A phenylalanine sits in a loop just past a helix on this target, 50S ribosomal protein L9 from Bacteroidetes bacterium ADurb.BinA012 (possibly just one domain of it). The binder is a nanobody. All structures here are models, and all binding effects are predicted from them rather than measured.

Target: MTIATKVSSTGTIFGSVGNIQIAEQLSKLGFEIDRKTIVVKDAVKEVGSYKALVKLHKEVSVEVAFEVVAE

Starting nanobody: QVQLQESGGGLEQAGDSLRLSCAASGLLSSKDLLGWFRQAPGKEREFVAYIAVSVDITYYTNSVKGRFTISRDNAKNTVYLQMNSLKPEDTAVYYCARRRYRPGSDPRDPPDYWGQGTQVTVSS

The predicted pose of the binder on its target:
């Protein structure tokens, strides 16, 4: 899963990539996930590979890998 | 219409490894999960693992975490279950399963489609 955002020449992002952006990308892939159940493990400050914890059910959580890239 | 065909079952010794394959045919959606259930003699069918078709989401039942790995090959529409460190308790008919993701649903609920099943037998 890939999230594009605006970045500087060094790869630093200007905004944030958080649970809202992750939920939107999952929705585009057909996964309607409550954004409040998404926990981003590390602060997303640069392009790169990251992981988020996503709750599919009360007792079911999964790890989702995503990449942040420049627009 | 989705068809699911399992292969790779067999007789193994405890501690051995075995890889199951499931070829999915028909129309698959980006909302689909493919996975595995199993049914031991005299027991209810139980969830083993799922993998999402369009996203790297995997989920395992606790008894197989660290021993079993689910993966997929999108070019072949095939899902695999790599079973390591097999135990006699893993003896069951393994069914390939397909379901559509639904918000709030329990992945342990019955899937929308089953395969025919493949027998895995683990002797001590």
């Amino acid at each position: 899963m890939t999230i594009a955002t605006k970045v500087s020449s060094t790869g630093t992002i200007f905004g944030s990539v958080g649970n809202i952006q992750i939920a939107e990308q999952l929705s585009k892939l057909g996964f309607e996930i409550d954004r409040k159940t998404i926990v981003v493990k590390d602060a997303v400050k640069e392009v790169g590979s990251y992981k988020a914890l996503v709750k599919l059910h009360k007792e079911v959580s999964v790890e989702v890998a995503f990449e942040v890239v420049a627009e | 219409q989705v068809q699911l065909q399992e292969s790779g079952g067999g007789l193994e010794q405890a501690g051995d490894s075995l890889r199951l394959s499931c070829a999915a045919s028909g129309l698959l959606s980006s909302k689909d999960l493919l996975g595995w259930f199993r049914q031991a003699p005299g027991k209810e069918r139980e969830f083993v693992a799922y993998i999402a078709v369009s996203v790297d989401i995997t989920y395992y039942t606790n008894s197989v975490k660290g021993r079993f790995t689910i993966s997929r090959d999108n070019a072949k529409n095939t899902v695999y279950l790599q079973m390591n460190s097999l135990k006699p308790e893993d003896t069951a008919v393994y069914y390939c399963a397909r379901r559509r993701y639904r918000p709030g649903s329990d992945p342990r609920d019955p899937p929308d489609y089953w395969g025919q099943g493949t027998q895995v037998t683990v002797s001590s």

Numbering runs sequentially along each chain, not by an antibody scheme. The starting nanobody has no reliably modelled position on the target.

The K31N+T58L+Y101F+D106P variant is predicted to bind about as well as the start. Neither settles into a definite pose, so there are no contacts to compare, and the start is kept.

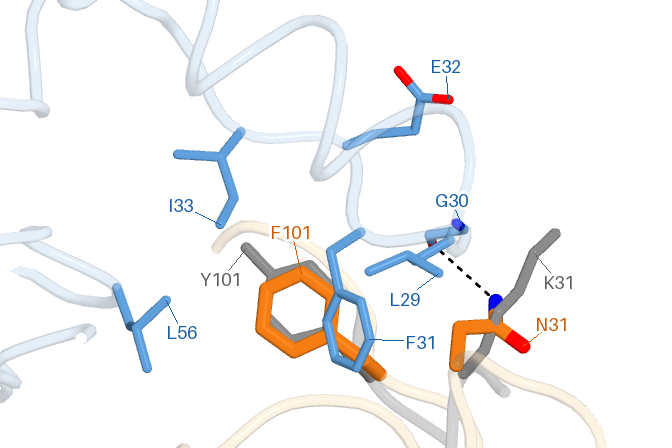
Y101F and K31N near target Leu29 to Ile33 and Leu56, with old side chains gray, new ones orange and target residues blue. The close-ups each come from a single predicted structure, whose polar contacts are dashed; some don't hold up in repeat predictions, and the text doesn't count them.

In the model, D32T+L33V renders the binder stickier toward the target. A pose emerges, with CDR1's Val33 against target Phe31, while Thr32 makes no lasting contact. Losing a charge or trimming a side chain may help the loop settle. This becomes the best design so far.

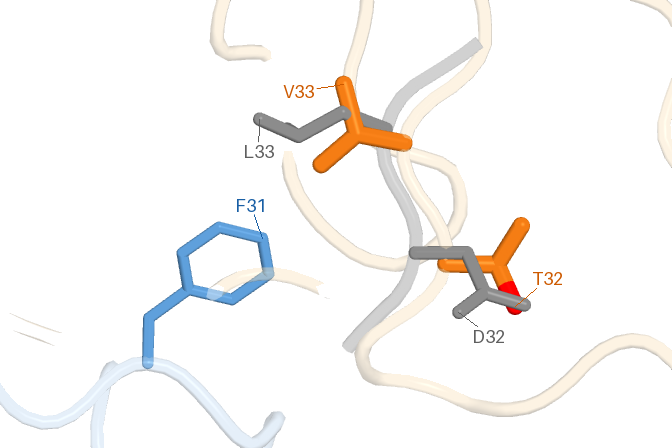
L33V and D32T with target Phe31.

On this prediction, Y101H+R108Y would make binding much weaker. In CDR3, Tyr101 lies against target Phe31 and hydrogen-bonds to the Glu32 backbone, while Arg108 forms a salt bridge with target Glu59. Histidine is smaller and more polar, and tyrosine cannot supply arginine's charge, so either could explain why the pose dissolves.

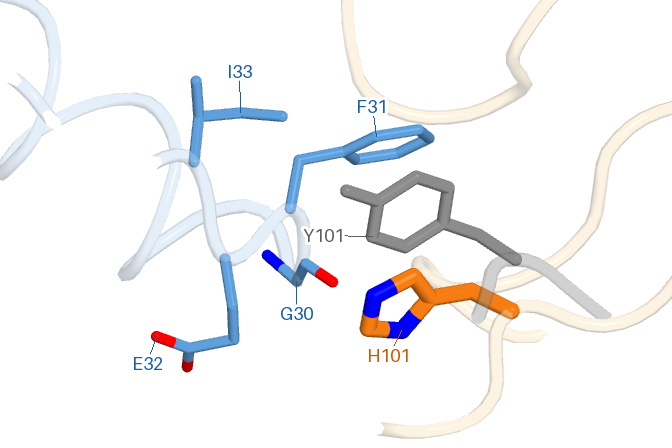
Y101H laid onto the earlier pose, beside target Gly30 to Ile33.

The Y59F+Y101P+G104D+D106Y variant is expected to bind far worse, and the model cannot place it. Before mutation, CDR2's Tyr59 covers target Val60 and Val62, and the binder's Gly104 backbone and Asp106 both meet target His57. Proline removes the aromatic ring at 101 and restricts CDR3, a plausible but unisolated cause.

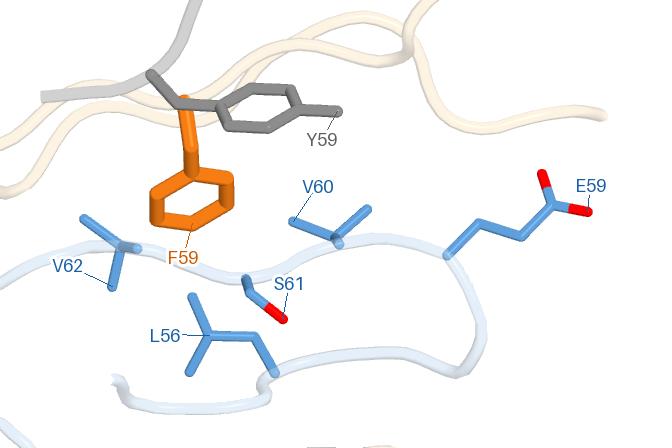
Y59F with target Leu56 and Glu59 to Val62.

K31L+T32D is predicted to render the binder less sticky, with no clear pose. The binder's Lys31 rests on target Gly30 beforehand, and Thr32 has no stable partner. Restoring Asp32 may undo the earlier gain, though the leucine could contribute too.

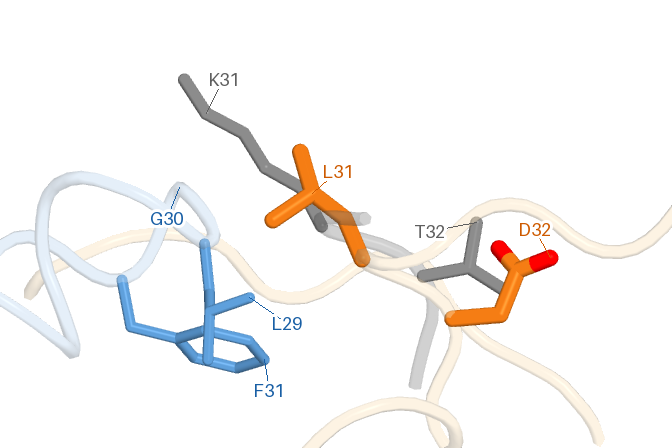
K31L and T32D beside target Leu29, Gly30 and Phe31.

By the model, K31L+S105G would make binding much weaker. The binder again loses its placement, even with Thr32 intact. Besides replacing the lysine on target Gly30, this removes a CDR3 serine that only grazes target Leu56 and His57. Such modest contacts hardly explain the drop.

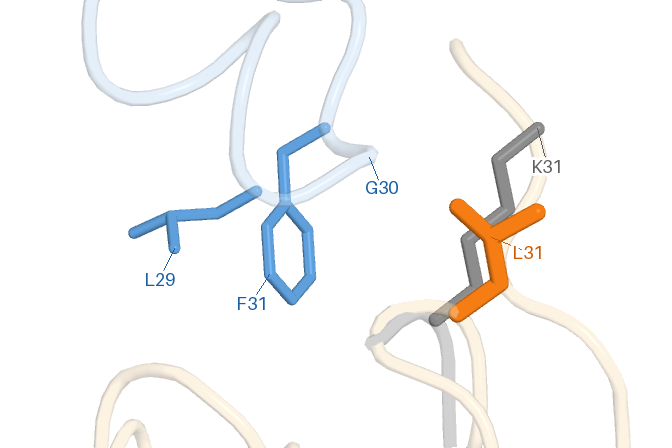
K31L beside target Leu29, Gly30 and Phe31.

The Y50T+S54R+V55I+I57L variant is predicted to bind worse, and its pose is uncertain. All of these sit in CDR2. Tyr50 touches target Leu56, Ser54 hydrogen-bonds to the target's Leu29 backbone, and Val55 and Ile57 share a greasy patch of target Leu26, Leu29, Phe31, Val62 and Val64. Reshaping so much at once may spoil the fit.

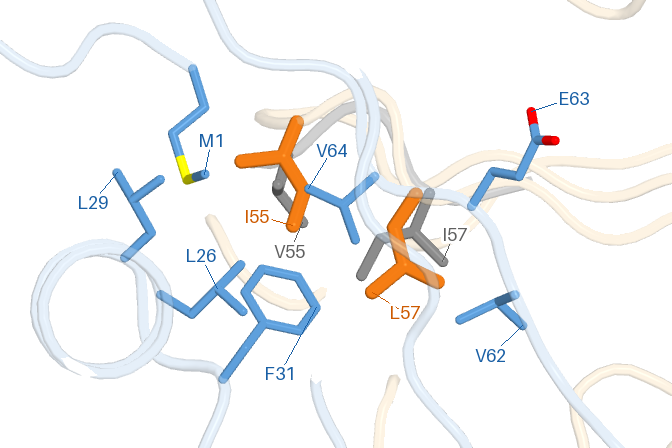
V55I and I57L among target Met1, Leu26, Leu29, Phe31 and Val62 to Val64.

In the model, K31S+Y59F leaves the binder about as sticky as the best design so far. Ser31 still meets target Gly30 and Phe59 still covers target Val60 and Val62, suggesting that the lysine's charge and the tyrosine's hydroxyl are dispensable. The binder's Tyr50 contact with Leu56 and Arg108 salt bridge disappear, and the variant is not kept.

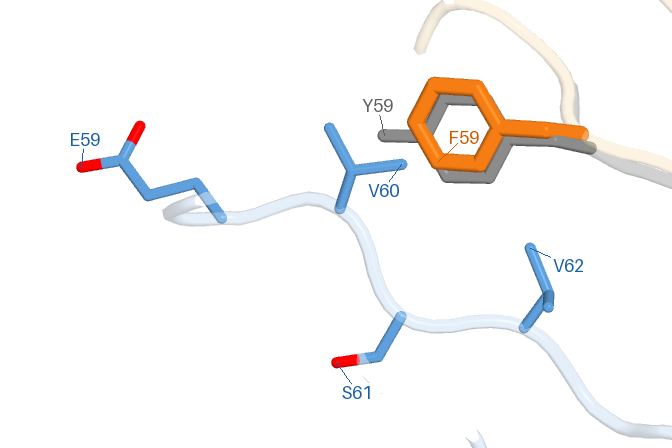
Y59F with target Glu59 to Val62.

On this prediction, K31H+V55F would make binding much weaker, leaving no dependable pose. Histidine replaces the lysine on target Gly30, and phenylalanine replaces a valine nestled among target Leu26, Leu29 and Phe31. The larger ring suits that chemistry but may not fit the space.

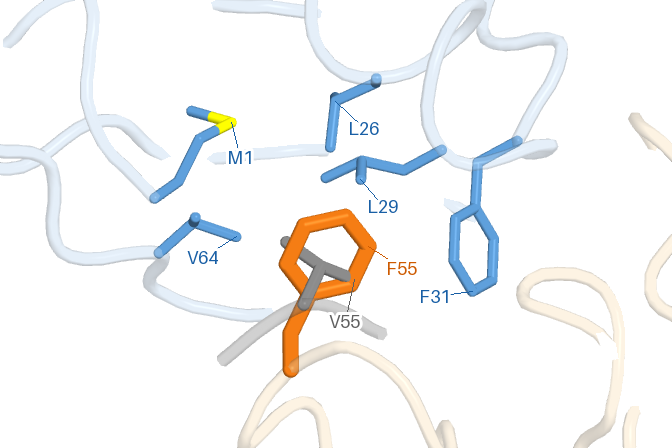
V55F among target Met1, Leu26, Leu29, Phe31 and Val64.

The K31H+Y59F+P103L+D106E variant is computed to bind far worse, and it too is unplaced. Y59F was tolerated earlier, so suspicion falls on His31 or on CDR3, where Pro103 rests on target Glu32 and Asp106 on target His57. Losing the proline could loosen that loop.

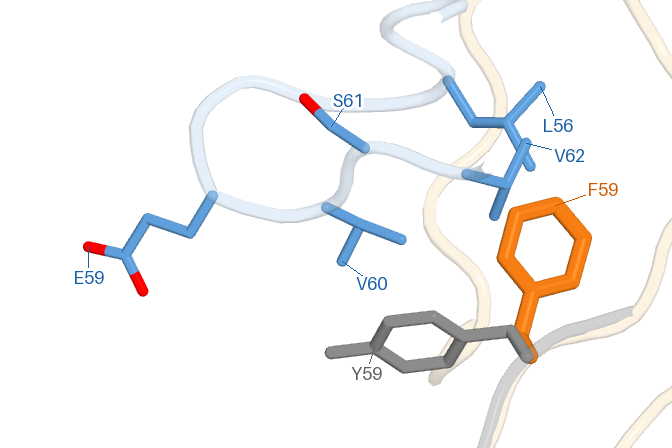
Y59F laid onto the earlier pose, beside target Leu56 and Glu59 to Val62.

K31L+V33L+R99K+S105G is predicted to render the binder much stickier, and it becomes the best design so far. Leu31 reaches target Phe31 as well as Gly30, while the restored Leu33 gives up its hold on that ring. Lys99, like the arginine before it, has no steady partner, and Gly105 just brushes target Leu56.

The interface also shifts. The binder's Phe47 gains target Val60 and its Asp56 pairs backbones with target Ala65, while its Ser30 and Ser54 lose hydrogen bonds to Leu29 and its Tyr50 leaves Leu56. Since K31L+S105G alone fared badly, the gain needs V33L, R99K or both, perhaps through loop shape.

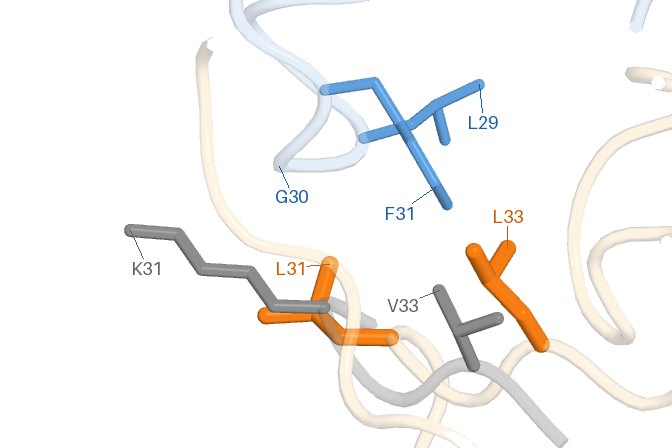
K31L and V33L beside target Leu29, Gly30 and Phe31.

Against this new baseline, Y101M+G105W is expected to make binding much weaker, and the pose is lost. Methionine is hydrophobic but lacks the flat ring that Tyr101 presents to target Phe31. Tryptophan also adds considerable bulk where glycine skims target Leu56.

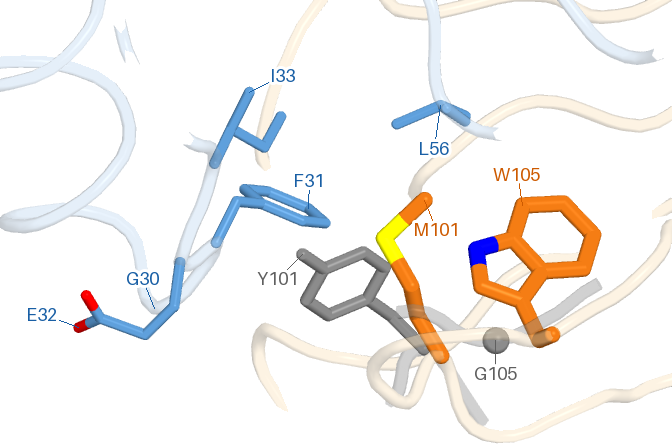
Y101M and G105W with target Gly30 to Ile33 and Leu56.

The L31F+S54D variant is predicted to bind far worse, with no settled placement. The binder's Leu31 fits against target Gly30 and Phe31, and its Ser54 lightly touches the same ring. A bulkier side chain might crowd this spot, and a carboxylate is a poor neighbor for it.

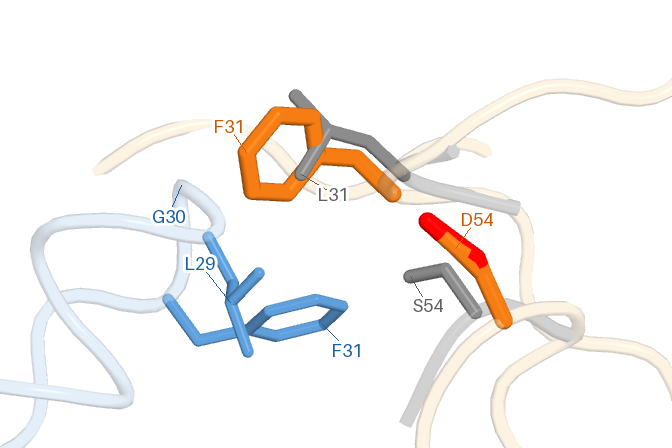
L31F and S54D laid onto the earlier pose, beside target Leu29, Gly30 and Phe31.

In the model, D56G+G105D renders the binder far less sticky. Gly56 keeps neither the packing nor the backbone hydrogen bond that Asp56 makes with target Ala65, and Asp105 loses the faint contact with target Leu56. Glycine can form backbone bonds, so its flexibility may be the trouble at 56.

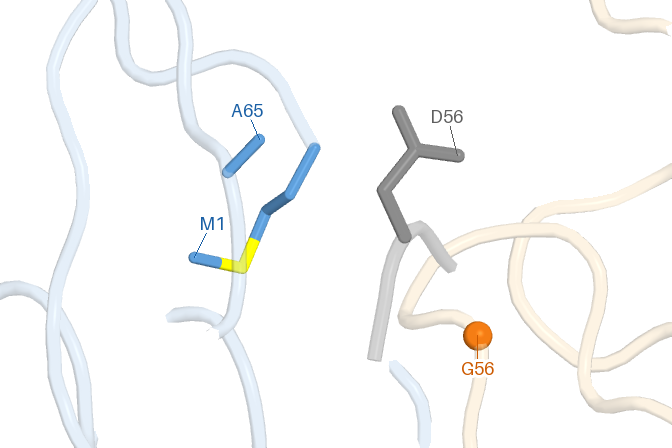
D56G with target Met1 and Ala65.

On this prediction, L31N+T58L+G105E+P107L would make binding much weaker. Asn31 keeps target Gly30 and Phe31 and adds a backbone bond to Leu29, while Glu105 only grazes target His57. But Leu58 loses threonine's backbone bond to target Glu63, and Leu107 keeps only Val60 of proline's target partners, Leu56 and Val60.

The binder's Phe47, Ala52 and Asp56 also lose interactions, which new contacts from its Ser30 and Ile57 apparently cannot offset. CDR2 seems to be peeling away from the target's strand.

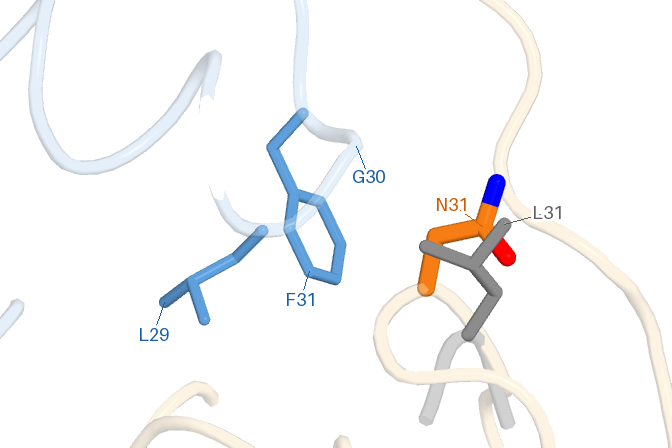
L31N beside target Leu29, Gly30 and Phe31.

The L31F+T58L variant is expected to bind far worse, and no clear pose remains. It alters both the leucine on target Gly30 and Phe31 and the threonine paired with target Glu63. Threonine favors strand geometry more than leucine does, which may matter, but the blame cannot be divided.

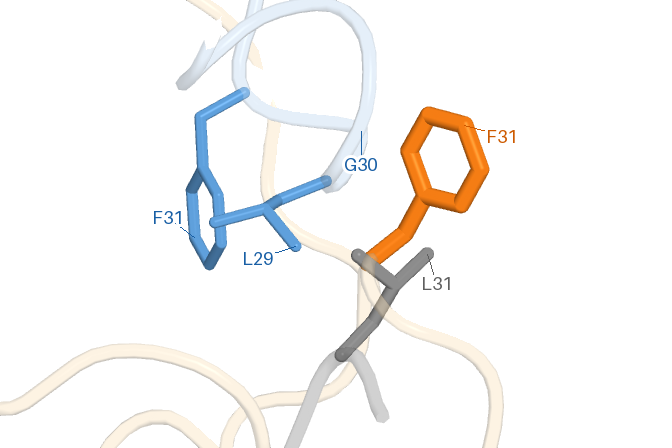
L31F beside target Leu29, Gly30 and Phe31.

A52S+S54P+Y101E+P107V is predicted to render the binder far less sticky, again without a reliable pose. The binder's Ala52, Ser54 and Tyr101 all border target Phe31, and its Pro107 covers target Leu56 and Val60. Putting a hydroxyl and a charge beside the ring, while adding a proline to one loop and removing one from another, plausibly disrupts chemistry and shape together.

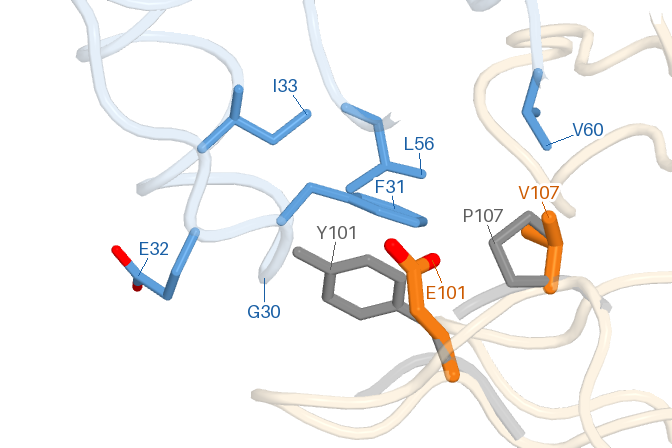
Y101E and P107V laid onto the earlier pose, with target Gly30 to Ile33, Leu56 and Val60.

The best design overall is the K31L+V33L+R99K+S105G variant. With position 33 back at leucine, it differs from the start by K31L+D32T+R99K+S105G. It has a confidently modelled interface and is predicted to bind far better than the start.

Final nanobody: QVQLQESGGGLEQAGDSLRLSCAASGLLSSLTLLGWFRQAPGKEREFVAYIAVSVDITYYTNSVKGRFTISRDNAKNTVYLQMNSLKPEDTAVYYCARKRYRPGGDPRDPPDYWGQGTQVTVSS

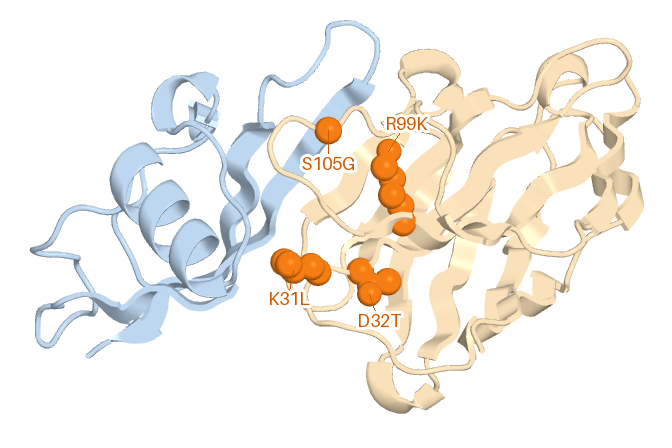
The final complex, with the target pale blue, the binder pale orange and side chains that differ from the start as orange spheres.

The predictions favor surrounding target Phe31 with well-fitted hydrophobic side chains: the binder's Leu31, Ala52, Val55 and Ile57, plus the ring of Tyr101, which also hydrogen-bonds to the target's Glu32 backbone. Leucine at 31 helps only in the right context, here with Thr32, Leu33, Lys99 and Gly105.

They also favor backbone pairing along the target's strand, with binder Asp56, Thr58 and Tyr60 opposite Ala65, Glu63 and Ser61. The binder's Phe47, Tyr59 and Pro107 cover the nonpolar surface of target Leu56, Val60 and Val62, and phenylalanine looks acceptable at 59. At the polar edge, binder Asn62 supplies hydrogen bonds and Arg108 a positive charge for target Glu59.

The predictions disfavor aromatic rings at binder positions 31 and 55, loss of the tyrosine at 101, glycine at 56, leucine at 58, bulk or acid at 105, and replacing Pro103 or Pro107. These mutations were all tested alongside others, so each warning is an inference.